Editing a minibinder against L-dopachrome isomerase

The target was L-dopachrome isomerase from Flavonifractor, or possibly one domain of it.

Target sequence: MPCIVMYTNVEVPKEKAEELKKALVVSWEKLPGKSERWLMTTIRDNTTMFFGGKDTPAAFVNFKILGSLGRENCEILNEEFLTDVSQVLGIQKERIFVAHDECPSWGWVKN

Starting binder, 74 residues: SAEYYRDSVREKRQMAEYVGGDDPEFMRRMREKADRILNGPLSDAEKDELLVEMDRLLEEEEEEEERRRARESQ

Folding the sequences together gives this model.
Amino acid sequence: MPCIVMYTNVEVPKEKAEELKKALVVSWEKLPGKSERWLMTTIRDNTTMFFGGKDTPAAFVNFKILGSLGRENCEILNEEFLTDVSQVLGIQKERIFVAHDECPSWGWVKN
Amino acid sequence: SAEYYRDSVREKRQMAEYVGGDDPEFMRRMREKADRILNGPLSDAEKDELLVEMDRLLEEEEEEEERRRARESQ
């Protein structure tokens, strides 16, 4: 039940969005038993975004997961997702942030 | 970590109910693997393998459900 929510002030054409999604999936699937099958990825491009008082290219990834991955896995995914965003979108790593949201519950049709 | 296995198993059990909760043999196989991960004397590598197997069983069950629905639509 993982969900990747990314915001950026950069324009992300459909082809770039698909490229980014593929990279994020590769990173996610490094964890045992995790796959794209239940992964939701959403990209909000062309958002108003300031960091350090500037609106130069930036991105924020809020990763939502049911339960915990443990600290070590979270640190691995932070580096992986940050690198994926930087490489695909050309945003400087110093202007990309990744946060984990360890949700205690997740609602869906059978839960 | 223990958190990873506990919460990954919880996730896989919820997925199993959604995917094939009406399939007793599928549910039995998923529960058996979950119990081995949580309660068995397994190494982390063995637990990782079981998590991957549980994911494969979920995929197989989804494909079988799709085939069943295709037959019923005739």

All structures and binding outcomes here were computed predictions, and none was measured in an experiment.

The first step was D55N+E62D+E63D, in the binder's third helix. Asp55 had hydrogen-bonded to target Ser35, Glu62 had formed a salt bridge with target Arg37, and Glu63 had lacked a steady partner. The edits left a much stronger predicted binder, which became the parent. In a shifted pose, Asn55 kept the Ser35 bond, added one to target Trp38 and lay against target Gly33. Both new aspartates paired with Arg37, and Asp62 also reached target Lys110 and Trp38. Fuller engagement of this loop probably helped, though no single edit could be credited.

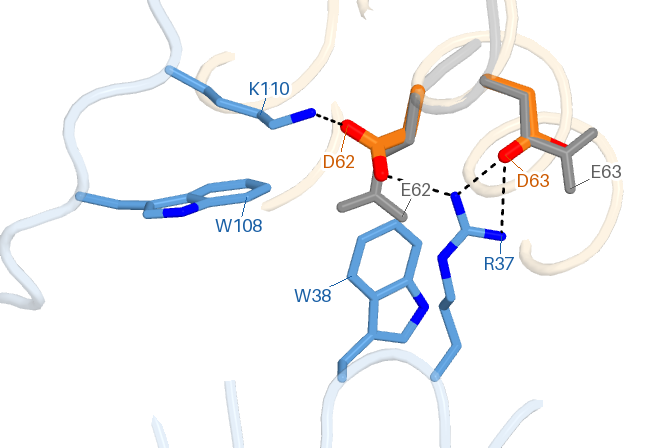
E62D+E63D near target Arg37, Trp38 and Lys110, with the old binder laid onto the new pose, old side chains gray, new ones orange and target residues blue. These views use one predicted model apiece and draw its polar contacts as dashes; the text follows the consensus of the predictions, so the two can differ.

Next came E59R, at a glutamate in the same helix that had hydrogen-bonded to target Ser35 and rested against Arg37 and Trp38. Given this edit, binding was expected to be greatly diminished, and the parent stayed. The variant could not be placed on the target with confidence. A positive charge facing Arg37 was the likely difficulty.

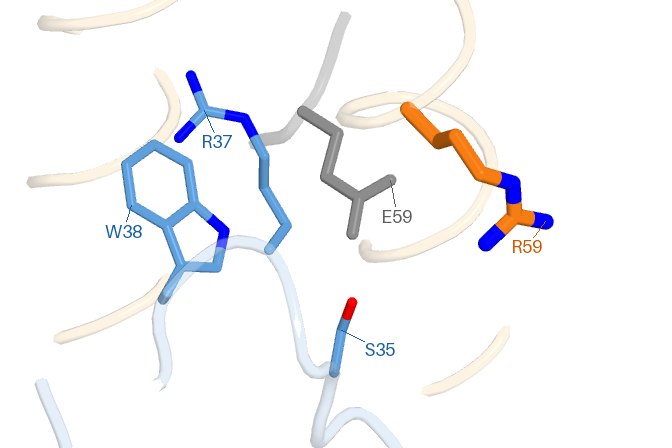
E59R beside target Ser35, Arg37 and Trp38.

N55T replaced the asparagine that touched target Gly33, Ser35 and Trp38. The substitution was about neutral for predicted affinity and was not kept. Threonine stayed against Gly33 and bonded to its backbone, giving up the bonds to Ser35 and Trp38. The loop apparently accepted either arrangement of a small, uncharged polar group.

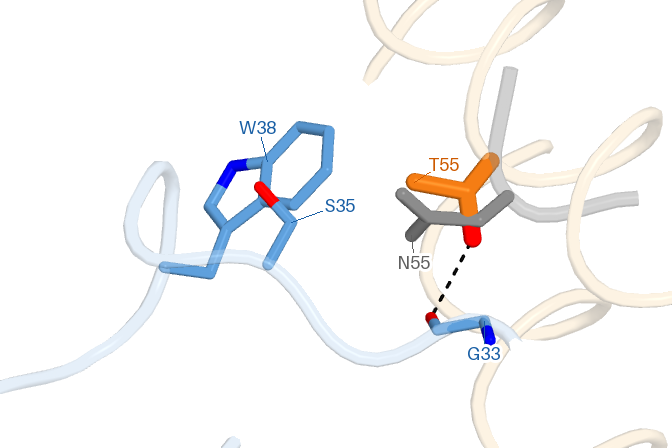
N55T with target Gly33, Ser35 and Trp38.

In the binder's first helix, E11K changed a glutamate that had formed a salt bridge with target Lys34. It left a far weaker binder in the prediction and was dropped. The pose moved, and Lys11 touched target Leu66 and bonded to its backbone, but also sat close to Lys34. Turning an attraction into a repulsion presumably outweighed the new contacts.

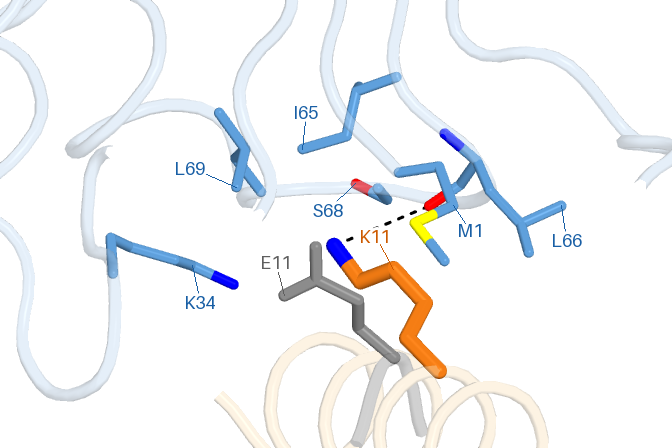
E11K among target Met1, Lys34, Leu66 and Ser68.

A turn along that helix, M15I altered a methionine that had leaned on target Trp38. Modelled binding improved, and this design became the parent. Ile15 retained Trp38 and also met target Met1 and Trp108. A branched, less flexible side chain may have fitted this hydrophobic patch more snugly, although contacts elsewhere changed too.

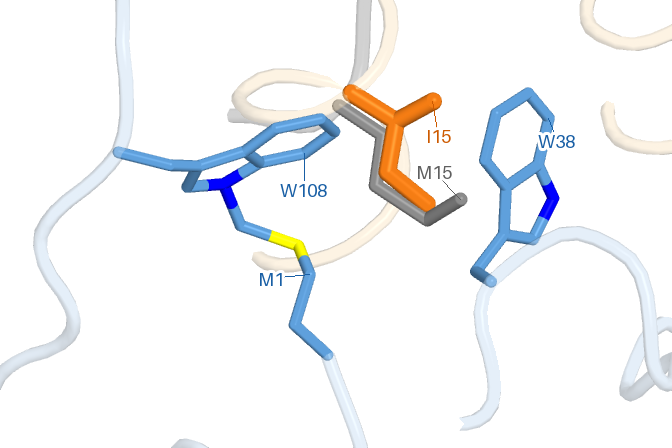
M15I with target Met1, Trp38 and Trp108, the old binder superposed on the new pose.

The next step combined E11D+G20D+L51P. Binder Glu11 had held target Lys34 and the backbone of Met1, Gly20 had sat in a loop without lasting target contact, and Leu51, in the third helix, had grazed target Pro32 and Gly33. Together the substitutions sharply reduced predicted affinity, and they were discarded. No reliable pose emerged. Aspartate may have been too short for the partners of Glu11, and proline may have disrupted the helix, but the effects could not be separated.

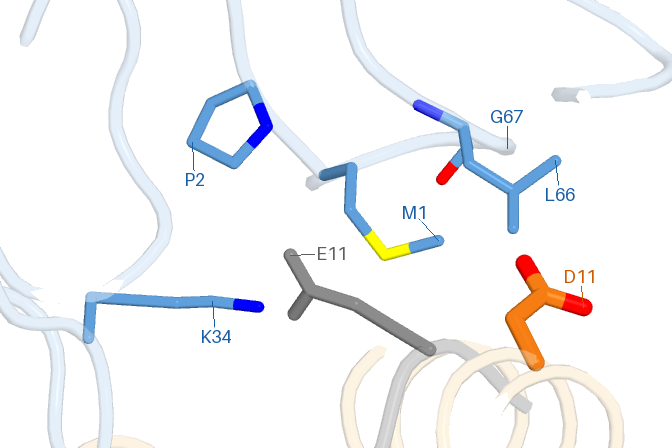
E11D near target Met1, Lys34 and Leu66, the variant laid onto the earlier pose.

E59R was then tried on the parent carrying Ile15, where Glu59 bonded to target Ser35 and lay along Arg37, with a backbone hydrogen bond there as well. The edit again left a much weaker predicted binder and was not adopted. Its placement was once more uncertain, consistent with an arginine being unwelcome beside Arg37.

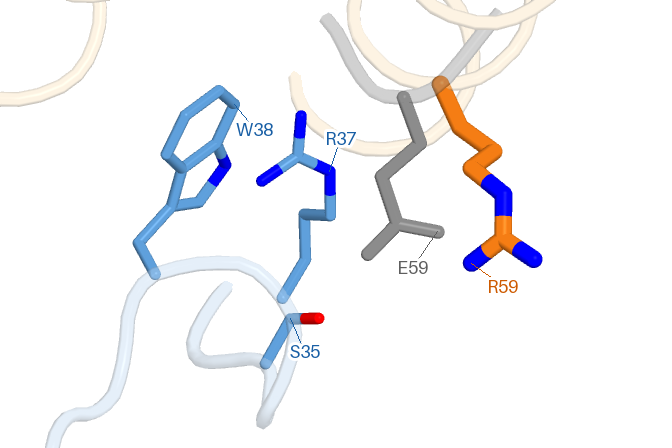
E59R with target Ser35, Arg37 and Trp38.

E59D shortened that same glutamate, the partner of target Ser35 and Arg37, while preserving its charge. Expected binding was greatly diminished, so Glu59 stayed. Asp59 touched Arg37 and formed a salt bridge with it, but the Ser35 bond was gone, as was the bond from binder Glu11 to target Met1. Negative charge alone therefore seemed insufficient, and the position probably needed glutamate's reach too.

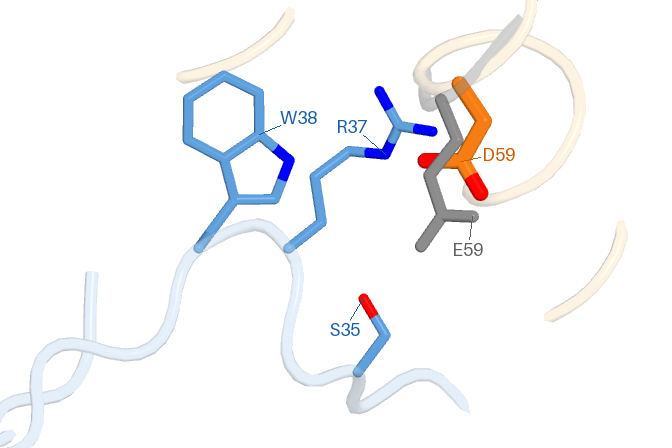
E59D beside target Ser35, Arg37 and Trp38.

D7L replaced a first-helix aspartate that had rested on target Gly67 and bonded to the backbone of Ser68. The substitution lowered computed affinity by a large margin and was set aside. Leu7 touched Ser68 without a hydrogen bond, and binder Tyr4 lost contact with target Leu69. This stretch of backbone likely needed a polar partner, which leucine could not supply.

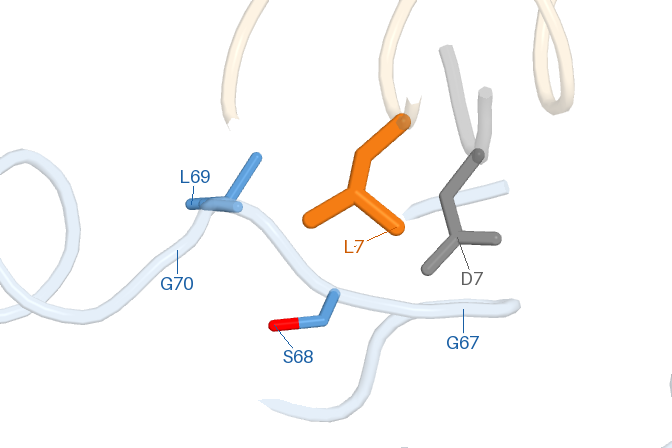
D7L against target Gly67, Ser68, Leu69 and Gly70.

Q14L, also in the first helix, replaced a glutamine that had touched target Met1 and Leu66 and bonded to the backbone of Trp106. It left a far stronger predicted binder, the new parent. Leu14 retained only the Met1 contact, while binder Tyr4 settled against target Leu31 and Pro32 and bonded to the latter's backbone. The local contacts did not explain so large a gain. Leucine's preference for helices and its lower cost of burial may have contributed.

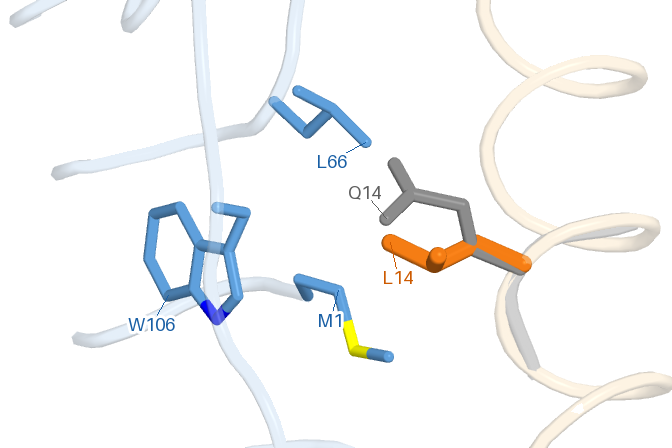
Q14L with target Met1, Leu66 and Trp106.

L51I changed the third-helix leucine that only brushed target Pro32 and Gly33. Binding was expected to be essentially unaltered, and the parent was retained. Ile51 sat more firmly on Pro32, while binder Leu58 came away from target Trp38, so a gain and a loss may have cancelled.

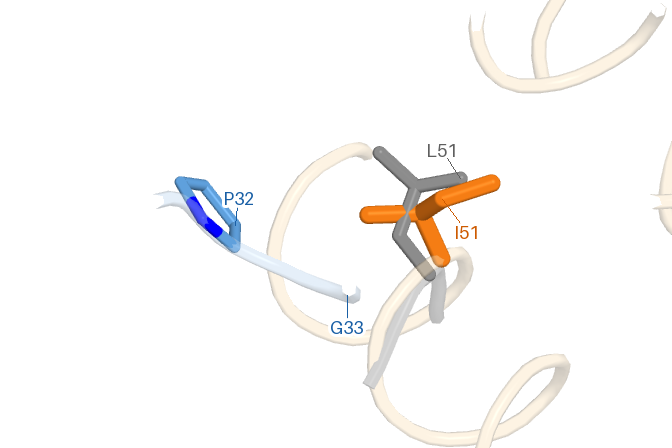
L51I near target Pro32 and Gly33.

K12F exchanged a first-helix lysine that had hydrogen-bonded to the backbone of target Gly33. The substitution was roughly neutral for modelled affinity and was not carried forward. The phenylalanine lay against Gly33, its packing perhaps making up for the missing bond.

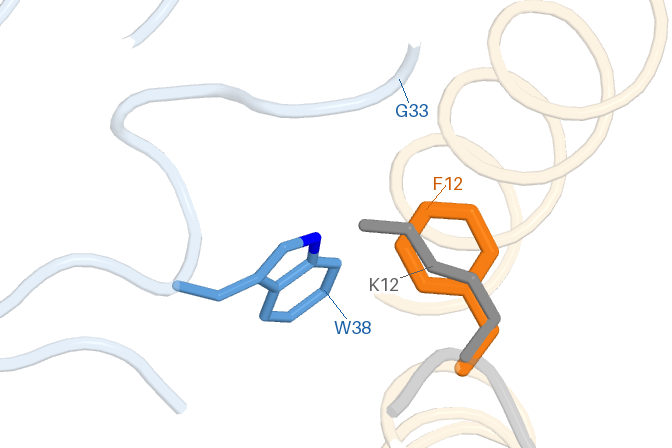
K12F with target Gly33 and Trp38.

D48N removed the charge from a third-helix aspartate resting on target Pro32. It left an about equally good binder in the prediction, and Asp48 stayed. Asn48 made the same contact, suggesting that the charge itself mattered little.

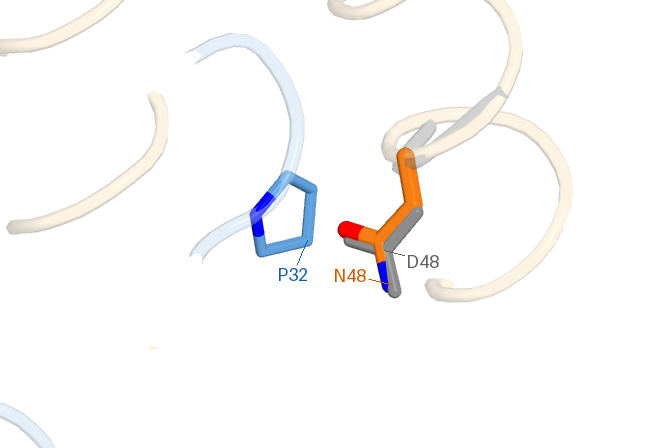
D48N beside target Pro32.

D48I put a branched hydrophobic residue at that same contact with target Pro32. Given this edit, expected binding fell steeply, and the parent stood. Ile48 still touched Pro32, but further along the binder's helix Val52 lost target Pro32, Asn55 its bond to target Ser35, and Leu58 target Trp38. Since asparagine had been tolerated, isoleucine's shape or lack of polarity probably disturbed the seating of the helix.

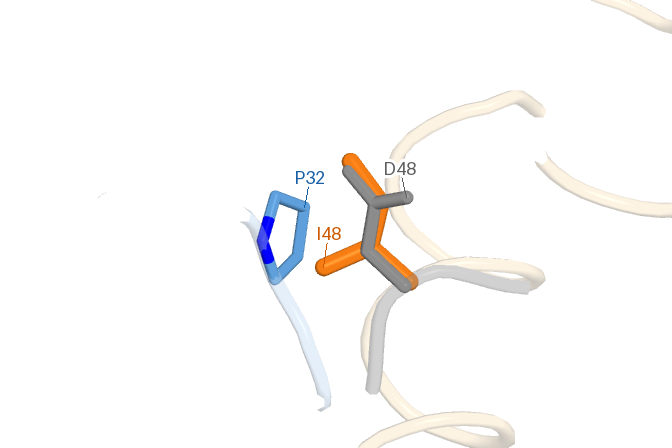
D48I beside target Pro32.

R71A trimmed an arginine near the binder's C terminus that had no persistent target contact. The substitution made no appreciable difference to predicted affinity and was not kept. Alanine found no partner either, as suited a position outside the interface.

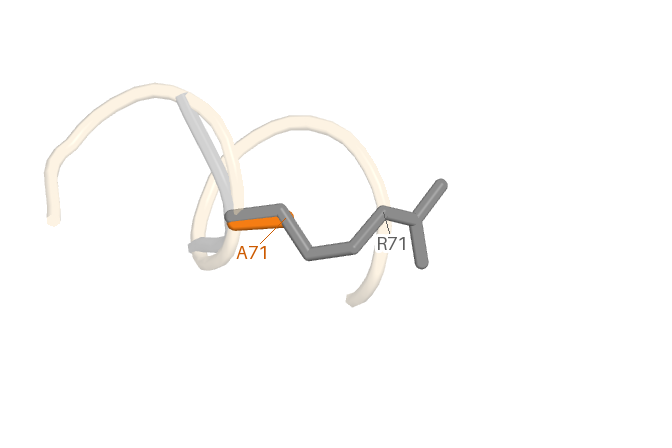
R71A, with no target residue near enough to draw.

Y18F took the hydroxyl from a first-helix tyrosine lying against target Trp108 and Val109. It left a binder of similar predicted strength, so the parent was unchanged. Phe18 preserved those contacts, which suggested that the ring did the work.

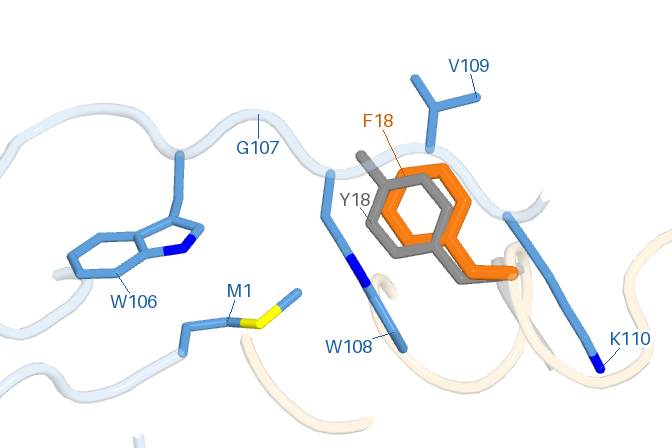
Y18F among target Met1, Trp106, Trp108 and Val109.

E11L+K12E+E59R followed. Binder Glu11 had engaged target Met1 and Lys34, binder Lys12 the backbone of target Gly33, and binder Glu59 target Ser35, Arg37 and Trp38. Modelled binding was severely diminished, and the combination was dropped. There was no trustworthy pose to inspect. E59R alone had been damaging in earlier parents, and removing the acid facing Lys34 plausibly added to that, but each edit's share remained unknown.

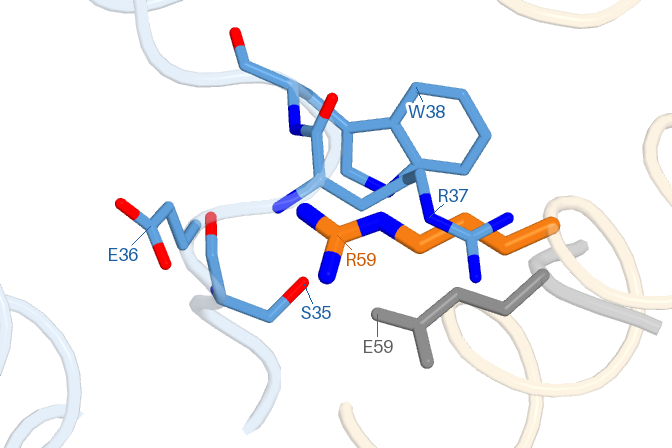
E59R near target Ser35, Glu36, Arg37 and Trp38, the variant laid onto the earlier pose.

R69P replaced an arginine late in the third helix that had made no regular contact with the target. The substitution was about neutral for computed affinity and was not adopted. Pro69 likewise stayed clear, and any fraying it caused was presumably too far from the interface to matter.

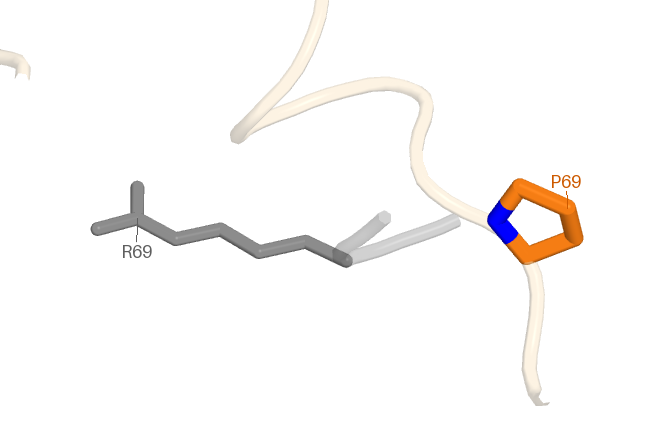
R69P, with the old binder superposed on the new pose and no target residue close enough to show.

The best design overall carried Q14L+M15I+D55N+E62D+E63D. It was predicted to bind far better than the starting binder, through a confidently modelled interface.

Final sequence: SAEYYRDSVREKRLIAEYVGGDDPEFMRRMREKADRILNGPLSDAEKDELLVEMNRLLEEEDDEEERRRARESQ

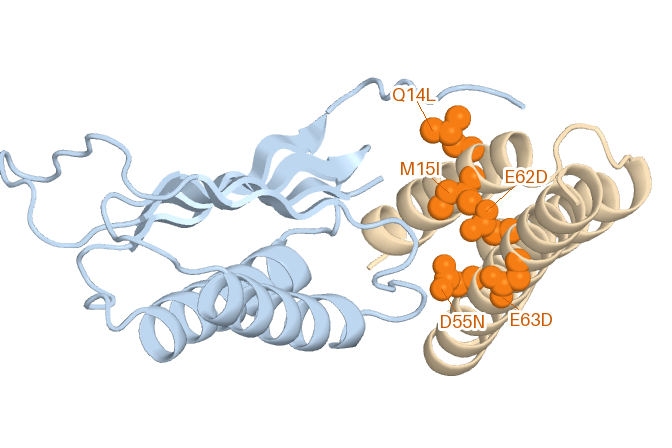
The whole final complex, with the target pale blue, the binder pale orange and side chains that differ from the start as orange spheres.

The predictions favored a binder whose first helix combined polar anchors with a hydrophobic stretch. The anchors were Asp7, at the backbone of target Ser68, and Glu11, at target Lys34 and Met1. Beyond them, leucine was preferred at binder position 14, against target Met1, and isoleucine at 15, against target Trp38. Either tyrosine or phenylalanine served at 18, against target Trp108 and Val109. Binder Tyr4 also sat among target Leu31, Pro32, Lys34 and Leu69, but was never varied.

On the third helix, the predictions favored small polar residues at 48 (aspartate or asparagine) and 55 (asparagine or threonine), and acids around target Arg37. These meant a full-length glutamate at 59, able to reach target Ser35, and aspartates at 62 and 63, which were tested only together with D55N. Binder positions 12, 69 and 71 tolerated the edits tried, and 51 accepted isoleucine. The changes to avoid, by these predictions, were a positive charge at 11 or 59, a shorter acid at 59, and an aliphatic side chain in place of the aspartate at 7 or 48.